An arginine-rich surface is an awkward thing to grip. Its long, flexible, positively charged side chains are comfortable in water, and a binder has to offer something in return for the water it displaces. The site in question, on the CRISPR-associated endonuclease Cas2 from Betaproteobacteria, mixed such arginines with alanines, a valine and some glutamates, mostly on helices.

The target sequence: MTTTRPRLTRWHIAYDIADPRRLRRVERALAAVGERVHNSLFVCELSAAELSALQTRLDERIDAGADVLRYTPLCRRDEARLRHLGRSASPDRADAWIV

The starting design, a helical minibinder of 87 residues: PRELFKKIAGAMDDFVDGDISKEELAEQLTILMKENPEAWEKAFKELKQFFGQQLFLAENSGDKEEAELLKEAIEILQSVYDEVANQ

Co-folded model of the target and the binder:
Amino acid sequence: MTTTRPRLTRWHIAYDIADPRRLRRVERALAAVGERVHNSLFVCELSAAELSALQTRLDERIDAGADVLRYTPLCRRDEARLRHLGRSASPDRADAWIV
Amino acid sequence: PRELFKKIAGAMDDFVDGDISKEELAEQLTILMKENPEAWEKAFKELKQFFGQQLFLAENSGDKEEAELLKEAIEILQSVYDEVANQ
Repeated sequence: MTTTRPRLTRWHIAYDIADPRRLRRVERALAAVGERVHNSLFVCELSAAELSALQTRLDERIDAGADVLRYTPLCRRDEARLRHLGRSASPDRADAWIV
Repeated sequence: PRELFKKIAGAMDDFVDGDISKEELAEQLTILMKENPEAWEKAFKELKQFFGQQLFLAENSGDKEEAELLKEAIEILQSVYDEVANQ
């Protein structure tokens, strides 16, 4: 029985990937779950589980020393508070502290 | 975006990236398509179009390894579709 659907949040996912092969791997993963709206920027509508899966995929594909990922929710102030509380110490996580 | 599309596309992308085997991809796709009887035919058509475009991009960039993996992923998707359609 799958009548319960998770809430979706709209995310801007921006990136700056130094290597062409890593860039393709990142863009392929993003394109599977969202739409490119500019060079190096996707908009994705994701549940919490879908966002977590995407973050795991992208973290495995980037070089943390050379690449940048930035996740920004397109949400009202209340939703932005939740992302601040969840990941205060991660240097690889782009959230409201970066933007 | 549709939930089934995103799940199948994620599994296919995981295969192309080398994170799961072709047997694991086939198993995941079979489960996902059988669990979603009203959505799988539309998802199948959209996935073929999406991964066909990804294959075109890989071929034009000269990445033969990615292109071969994309071809395999598309073949597995077709094989699972044919199997599910016969049930």

A script chose mutations in the binder and applied each set to the best design so far. All structures and effects on binding described here came from computation rather than experiment.

The first design carried p.Phe50Tyr + p.Leu57Ile, both in helix 3. Phe50 had rested against the target's Ala31 and Ala32, while Leu57 grazed its Arg24. The result was a large predicted loss, with no reliable placement of the binder. The alanines may have left little room for a tyrosine hydroxyl, although the branched isoleucine could also have contributed.

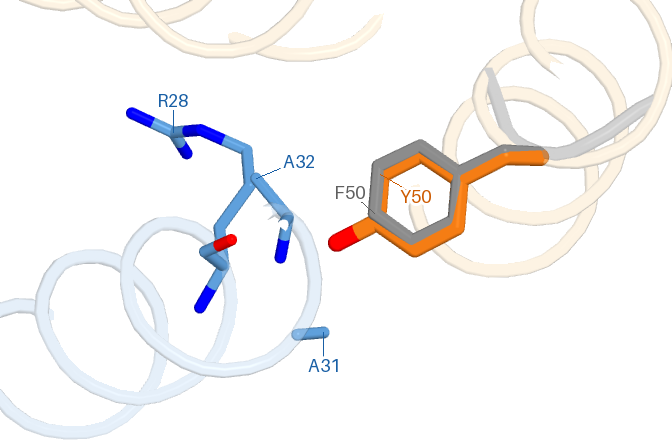
p.Phe50Tyr near target Arg28, Ala31 and Ala32, with the variant overlaid on the earlier pose (old side chain gray, new one orange, target residues blue). Here and below, any dashes link polar atoms that lie close in one sampled model; the text counts only contacts that most of the models share.

Next came p.Pro1Asp + p.Lys6Phe + p.Val80Thr. Only Lys6, in helix 1, had steadily touched the target, lying against Val33, forming a salt bridge with Glu50 and hydrogen bonding to the Glu45 backbone. The set was predicted to be advantageous and became the best design so far. Phe6 lay against target Val33 and Glu50, while binder Arg2 took over both polar contacts, so the ring may have added nonpolar contact at little cost. The binder's Gly10 backbone also gained a hydrogen bond to target Arg57, though its Ala9 slipped from target Ala32 and its Asp13 from target Ala29 and Arg61.

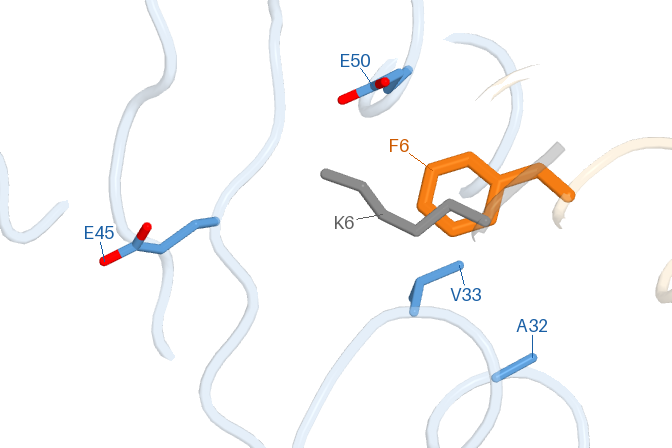
p.Lys6Phe beside target Ala32, Val33, Glu45 and Glu50.

With p.Asp13Trp + p.Asp17Lys, two helix 1 acids changed together. Both had formed salt bridges with target Arg28, and Asp17 also reached Arg25 and Arg61. Predicted binding fell sharply, and no trustworthy complex emerged. Replacing two carboxylates with a bulky ring and a positive charge probably turned attraction to the arginines into repulsion.

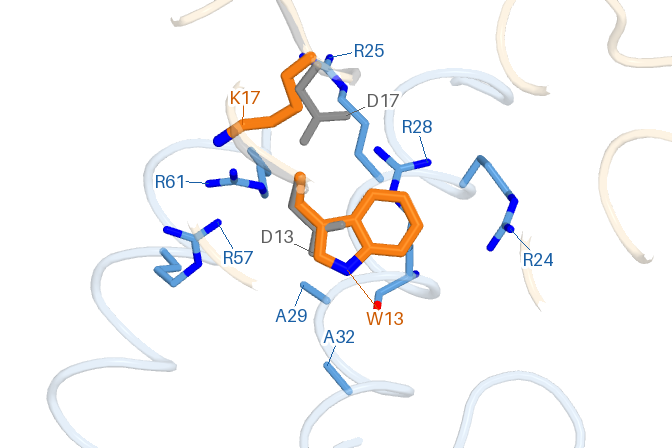
p.Asp13Trp + p.Asp17Lys, overlaid on the earlier pose, among target residues including Arg25, Arg28 and Arg61.

The design p.Val16Trp + p.Phe50Trp + p.Leu70Phe enlarged three hydrophobic residues. Val16 had leaned on target Arg28, Leu70 had brushed it, and Phe50 had covered the target's alanine pair. This was predicted to be severely damaging, leaving the binding mode unresolved. Crowding was a plausible cause, though no single ring could be blamed.

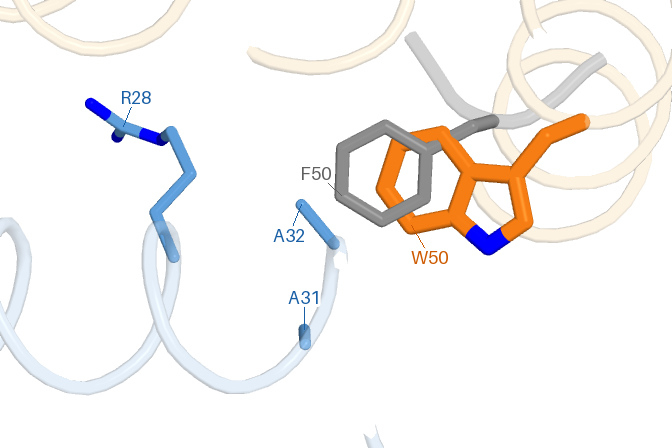
p.Phe50Trp near target Arg28, Ala31 and Ala32.

In p.Asp13Glu + p.Asp14Ser, the old residues had been paired with the target's arginines, Asp13 with Arg28 and Asp14 with Arg57 and Arg61. A large predicted loss followed, and the binder found no dependable position. Serine removed a charge, while glutamate kept one but extended it by a carbon. Either could have upset the pairing.

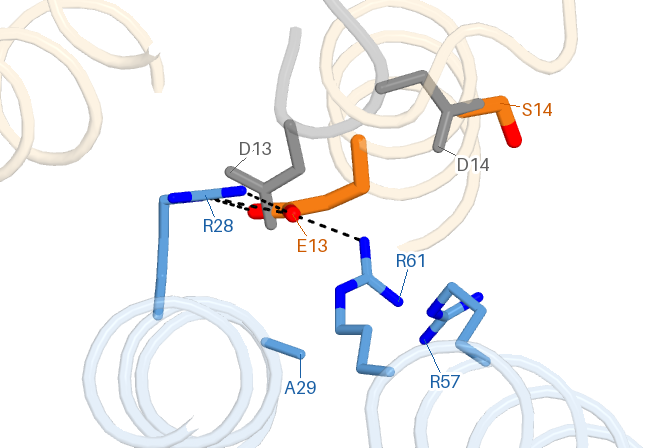
p.Asp13Glu + p.Asp14Ser facing target Arg28, Ala29, Arg57 and Arg61.

Then came p.Asp19Glu + p.Phe56Tyr. Asp19, in the loop after helix 1, had by now formed a salt bridge with target Arg61, whereas Phe56 in helix 3 had no lasting contact. The pair gave a predicted gain and was carried forward. Glu19 only skimmed that arginine and Tyr56 made no steady contact, so the interface did not explain the improvement.

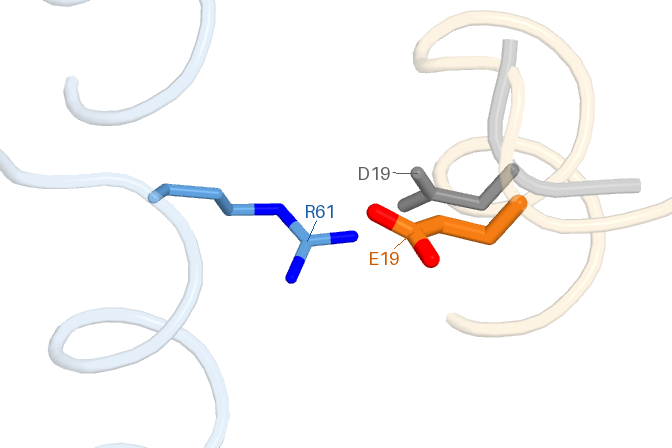
p.Asp19Glu next to target Arg61.

The set p.Asp13Trp + p.Asn36Val + p.Glu65Arg replaced Asp13, the partner of target Arg28, a loop asparagine with no steady contact, and helix 4's Glu65, which bridged to target Arg21. It was predicted to be very damaging, and no convincing arrangement was found. Two salt bridge partners had gone, and Arg65 would probably have faced a like charge.

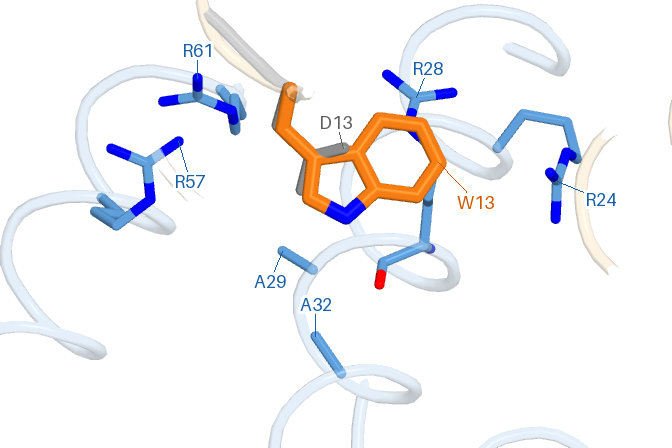
p.Asp13Trp, overlaid on the earlier pose, near target residues including Arg28, Ala29 and Arg61.

Both mutations in p.Asn36Ala + p.Glu38Gln fell in the loop between helices 2 and 3, where neither old residue had held on to the target. The outcome was a predicted loss. The replacements made no steady contacts either, leaving the cause unclear, though the loop's shape or the reduced negative charge might have mattered.

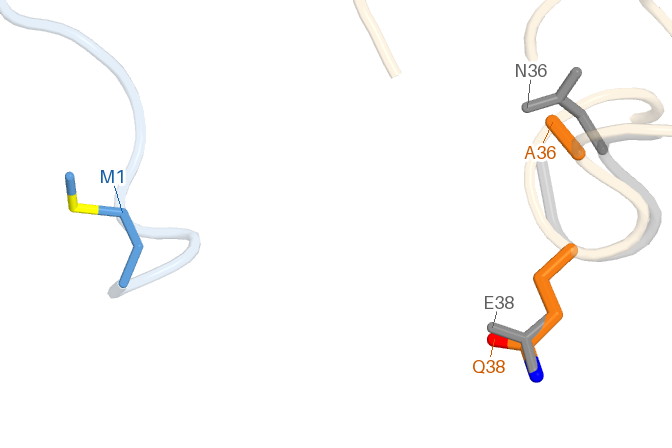
p.Asn36Ala + p.Glu38Gln, shown with target Met1.

For p.Glu3Gly + p.Phe50Trp, the starting points were a helix 1 glutamate without a stable target contact and the ring over target Ala31 and Ala32. The predicted loss was large. Trp50 lay against target Glu27 and Ala31, and the binder shifted, losing Arg2's bonds to target Glu45 and Glu50 and Phe6's contact with the latter. As with tyrosine, a bigger ring may have fitted poorly, but glycine could also have loosened the helix.

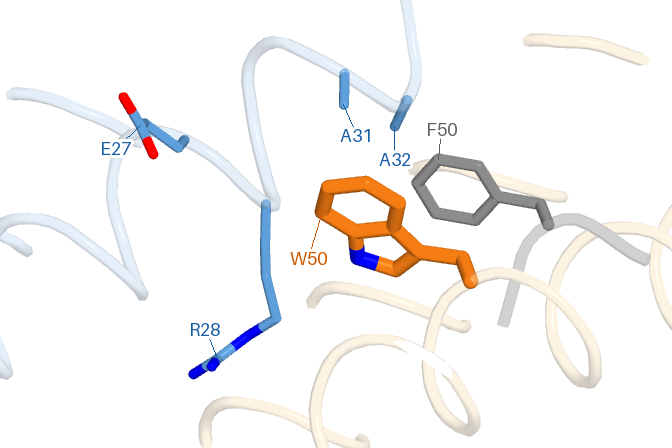
p.Phe50Trp beside target Glu27, Arg28, Ala31 and Ala32.

In p.Asp13Tyr + p.Glu35His + p.Glu38Met, three acids were replaced, of which only Asp13 had consistently engaged the target, at Arg28. Modelled binding suffered badly, and the complex could not be placed with confidence. Tyrosine could not supply that salt bridge, and a less negative binder was probably less attracted to the site.

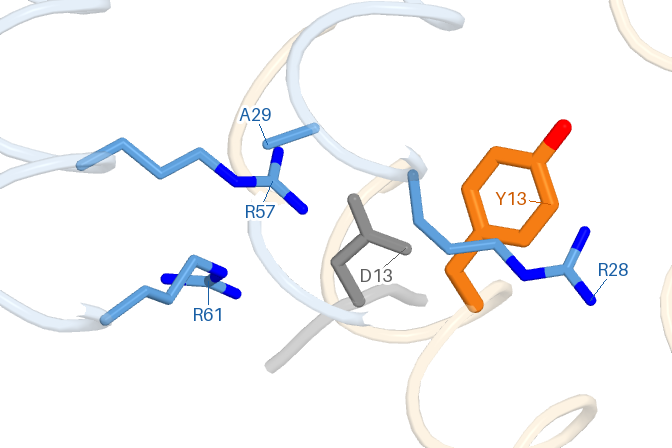
p.Asp13Tyr near target Arg28, Ala29, Arg57 and Arg61.

The design p.Phe6Asp + p.Glu41Lys + p.Lys42Arg changed the ring lying on target Val33 and Glu50, plus two helix 3 residues with no regular contact. It brought a steep predicted loss and no settled binding mode. Unlike lysine or phenylalanine, aspartate offered little nonpolar surface for the valine, and it may have repelled the target's glutamate.

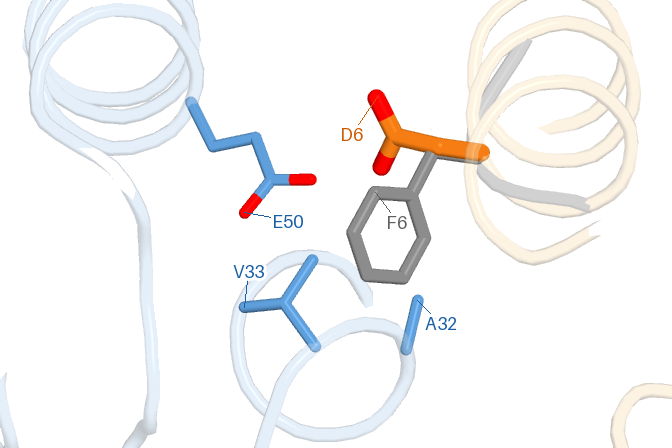
p.Phe6Asp, overlaid on the earlier pose, near target Ala32, Val33 and Glu50.

With p.Asp13Thr + p.Glu38Arg, the partner of target Arg28 changed alongside a loop residue that had no fixed contact. This was predicted to be highly damaging. Thr13 merely brushed target Arg28 and Arg61, and Arg38 found no partner. Binder Phe5 also lost target Ala32, and binder Glu65 lost target Arg21. A small, neutral side chain apparently could not stand in for aspartate, although the added positive charge may have hurt too.

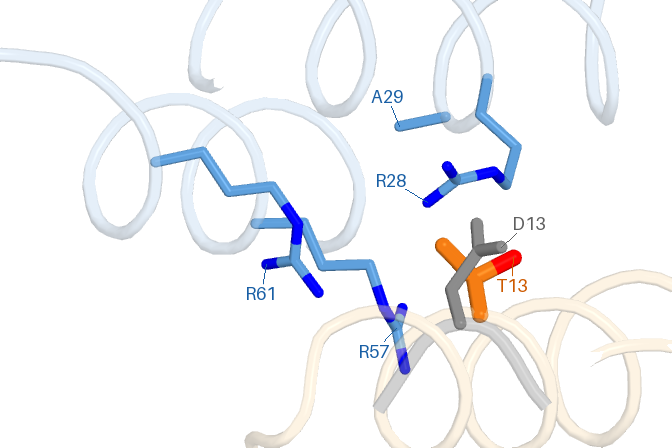
p.Asp13Thr facing target Arg28, Ala29, Arg57 and Arg61.

Helix 4 was the site of p.Glu66Ala + p.Leu70Pro. Glu66 had formed salt bridges with target Arg24 and Arg28, and Leu70 had lightly touched the latter. A large predicted loss resulted, with the binder's position left uncertain. Alanine removed the charge, and proline, which lacks a backbone NH, probably disrupted the helix.

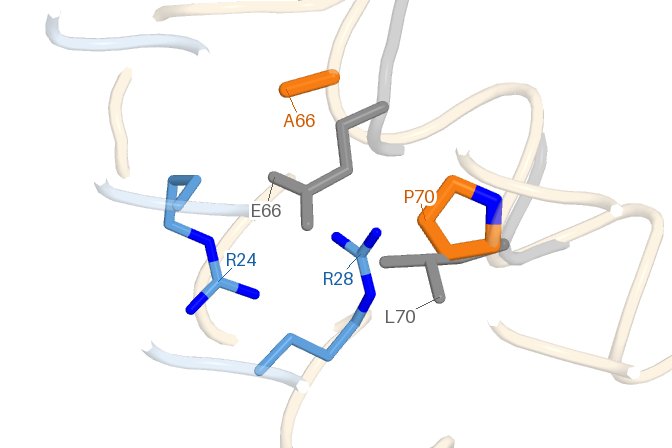
p.Glu66Ala + p.Leu70Pro, overlaid on the earlier pose, near target Arg24 and Arg28.

The pair p.Asp13Glu + p.Glu65Asp swapped the lengths of the acids that bridged to target Arg28 and Arg21, respectively. It too was predicted to be very damaging. Glu13 kept its salt bridge, but the shorter Asp65 scarcely reached its partner. Binder Val16 left target Arg28, and binder Glu19 came close to the like-charged target Glu60, although the binder's Gln54 gained a backbone hydrogen bond with target Arg24. Since charge was unchanged, geometry seemed to matter as well.

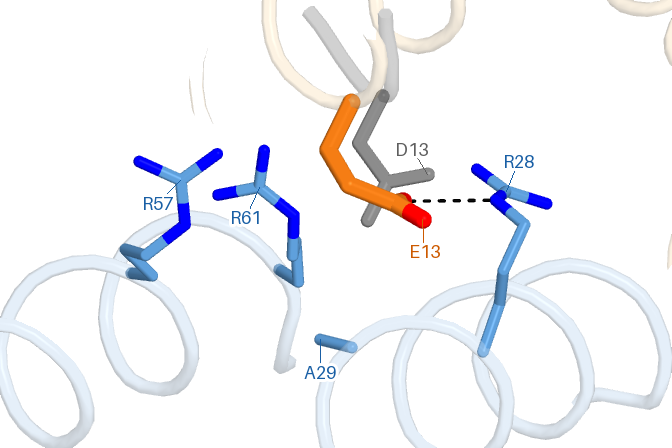
p.Asp13Glu beside target Arg28, Ala29, Arg57 and Arg61.

Next, p.Arg2His + p.Glu66Gln replaced Arg2, which bonded to target Glu45 and Glu50, and Glu66, which paired with target Arg24 and Arg28. The prediction was a heavy loss. Both new residues made only glancing contacts, and the binder moved. Its Phe50 gained target Arg28, but helix 1 lost contacts with target Glu50, Arg57 and Arg61. Largely neutral side chains were probably poor substitutes for these separate ionic anchors.

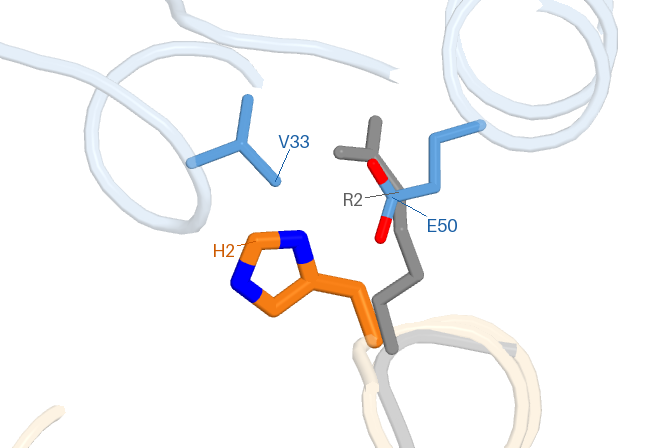
p.Arg2His near target Val33 and Glu50, with the old binder overlaid on the new pose.

In p.Asp17Phe + p.Glu65Arg + p.Leu70Gln, Asp17 had bridged to target Arg25, Arg28 and Arg61, Glu65 had paired with target Arg21, and Leu70 had lain at the fringe of target Arg28. The predicted loss was again large, and no credible complex formed. The likeliest reason was that the arginines lost their acidic partners and were offered another arginine.

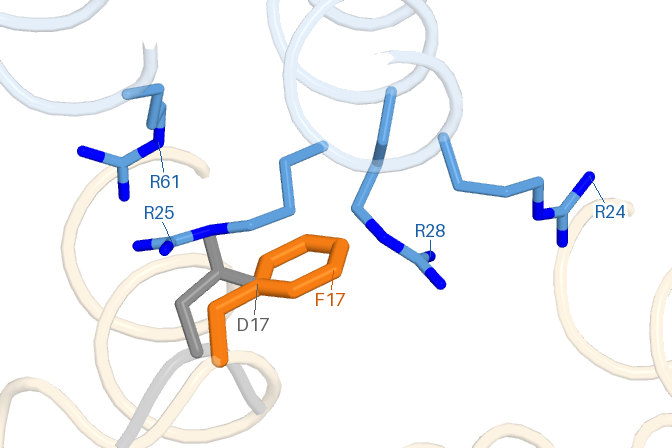
p.Asp17Phe among target Arg24, Arg25, Arg28 and Arg61.

The mutations p.Gln53Glu + p.Ser61Asp altered two helix 3 residues, neither of which had steadily touched the target. They were predicted to be advantageous, making this the best design so far. Binder Asp61 settled against target Pro20 and formed a salt bridge with target Arg24, while Glu53 just reached target Arg36. As the binder shifted, its Phe6 gained target Ala32 and Gly34, and its Asp13 regained target Arg61. Its Arg2 let go of target Glu45 and Glu50, and its Phe5 of target Ala32. The new salt bridge plausibly helped, though neither mutation was tried alone.

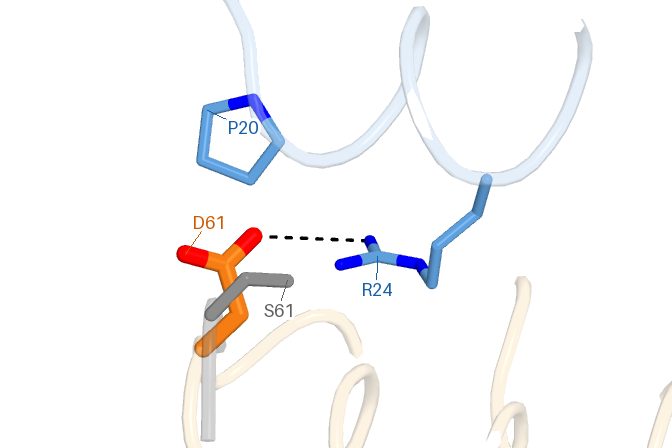
p.Ser61Asp beside target Pro20 and Arg24, with the old binder overlaid on the new pose.

Then came p.Phe6Asp + p.Ala9Arg + p.Glu65Asp. Phe6 had covered target Ala32, Val33 and Gly34, Ala9 had sat at the edge of target Ala31 and Ala32, and Glu65 had by now only grazed target Arg21. A large predicted loss came with no reliable placement. Putting two charged side chains against a nonpolar patch was the probable cause.

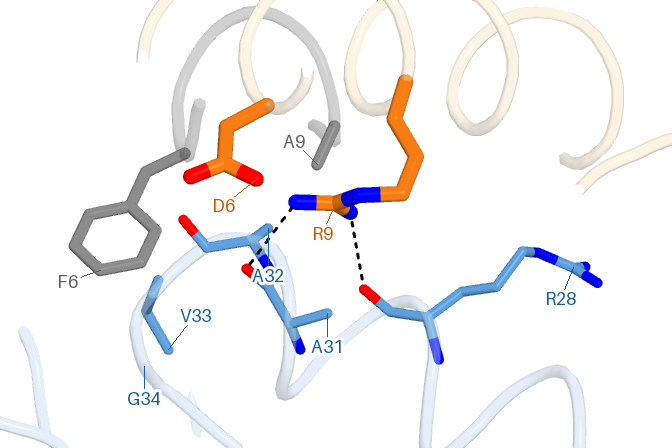
p.Phe6Asp + p.Ala9Arg near target Arg28, Ala31, Ala32, Val33 and Gly34.

The best design overall therefore combined p.Pro1Asp + p.Lys6Phe + p.Asp19Glu + p.Gln53Glu + p.Phe56Tyr + p.Ser61Asp + p.Val80Thr. It showed a large predicted gain over the start, with a confidently modelled interface.

Its sequence: DRELFFKIAGAMDDFVDGEISKEELAEQLTILMKENPEAWEKAFKELKQFFGEQLYLAENDGDKEEAELLKEAIEILQSTYDEVANQ

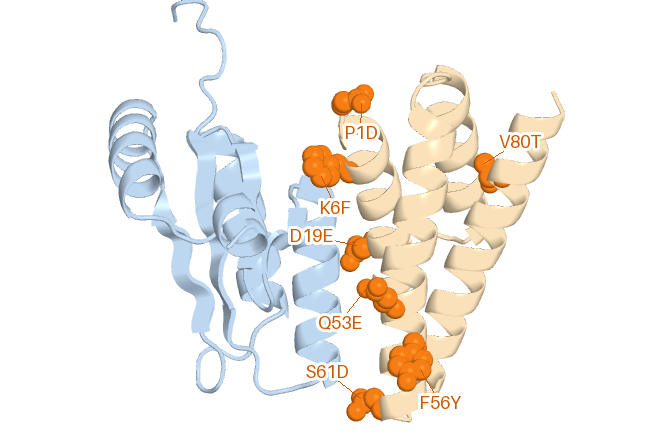
The whole final complex, with the target pale blue, the binder pale orange and the side chains that differ from the start as orange spheres.

Because mutations always came in groups, the lessons for single positions remained inferences. Above all, the predictions favored acids facing the target's arginines: binder Asp13 and Asp17 at Arg28 and Arg61, with Asp17 also reaching Arg25, and binder Asp61, Asp63 and Glu66 around Arg21 and Arg24. Binder Gln54 added hydrogen bonds to target Arg28 and the Arg24 backbone, while binder Arg2 ended up paired with target Glu35.

The predictions also favored nonpolar cover. Binder Phe5, Phe6 and Phe50 lay across the target's stretch from Ala31 to Gly34, and binder Val16, Phe50 and Phe51 surrounded target Arg28. They argued against aspartate at binder position 6, larger rings at 50, any of the tested replacements for Asp13, even glutamate, and neutral or positive residues at 17 and 66. In these models, the target preferred well-placed carboxylates for its arginines and phenylalanine for the nonpolar patch beside them.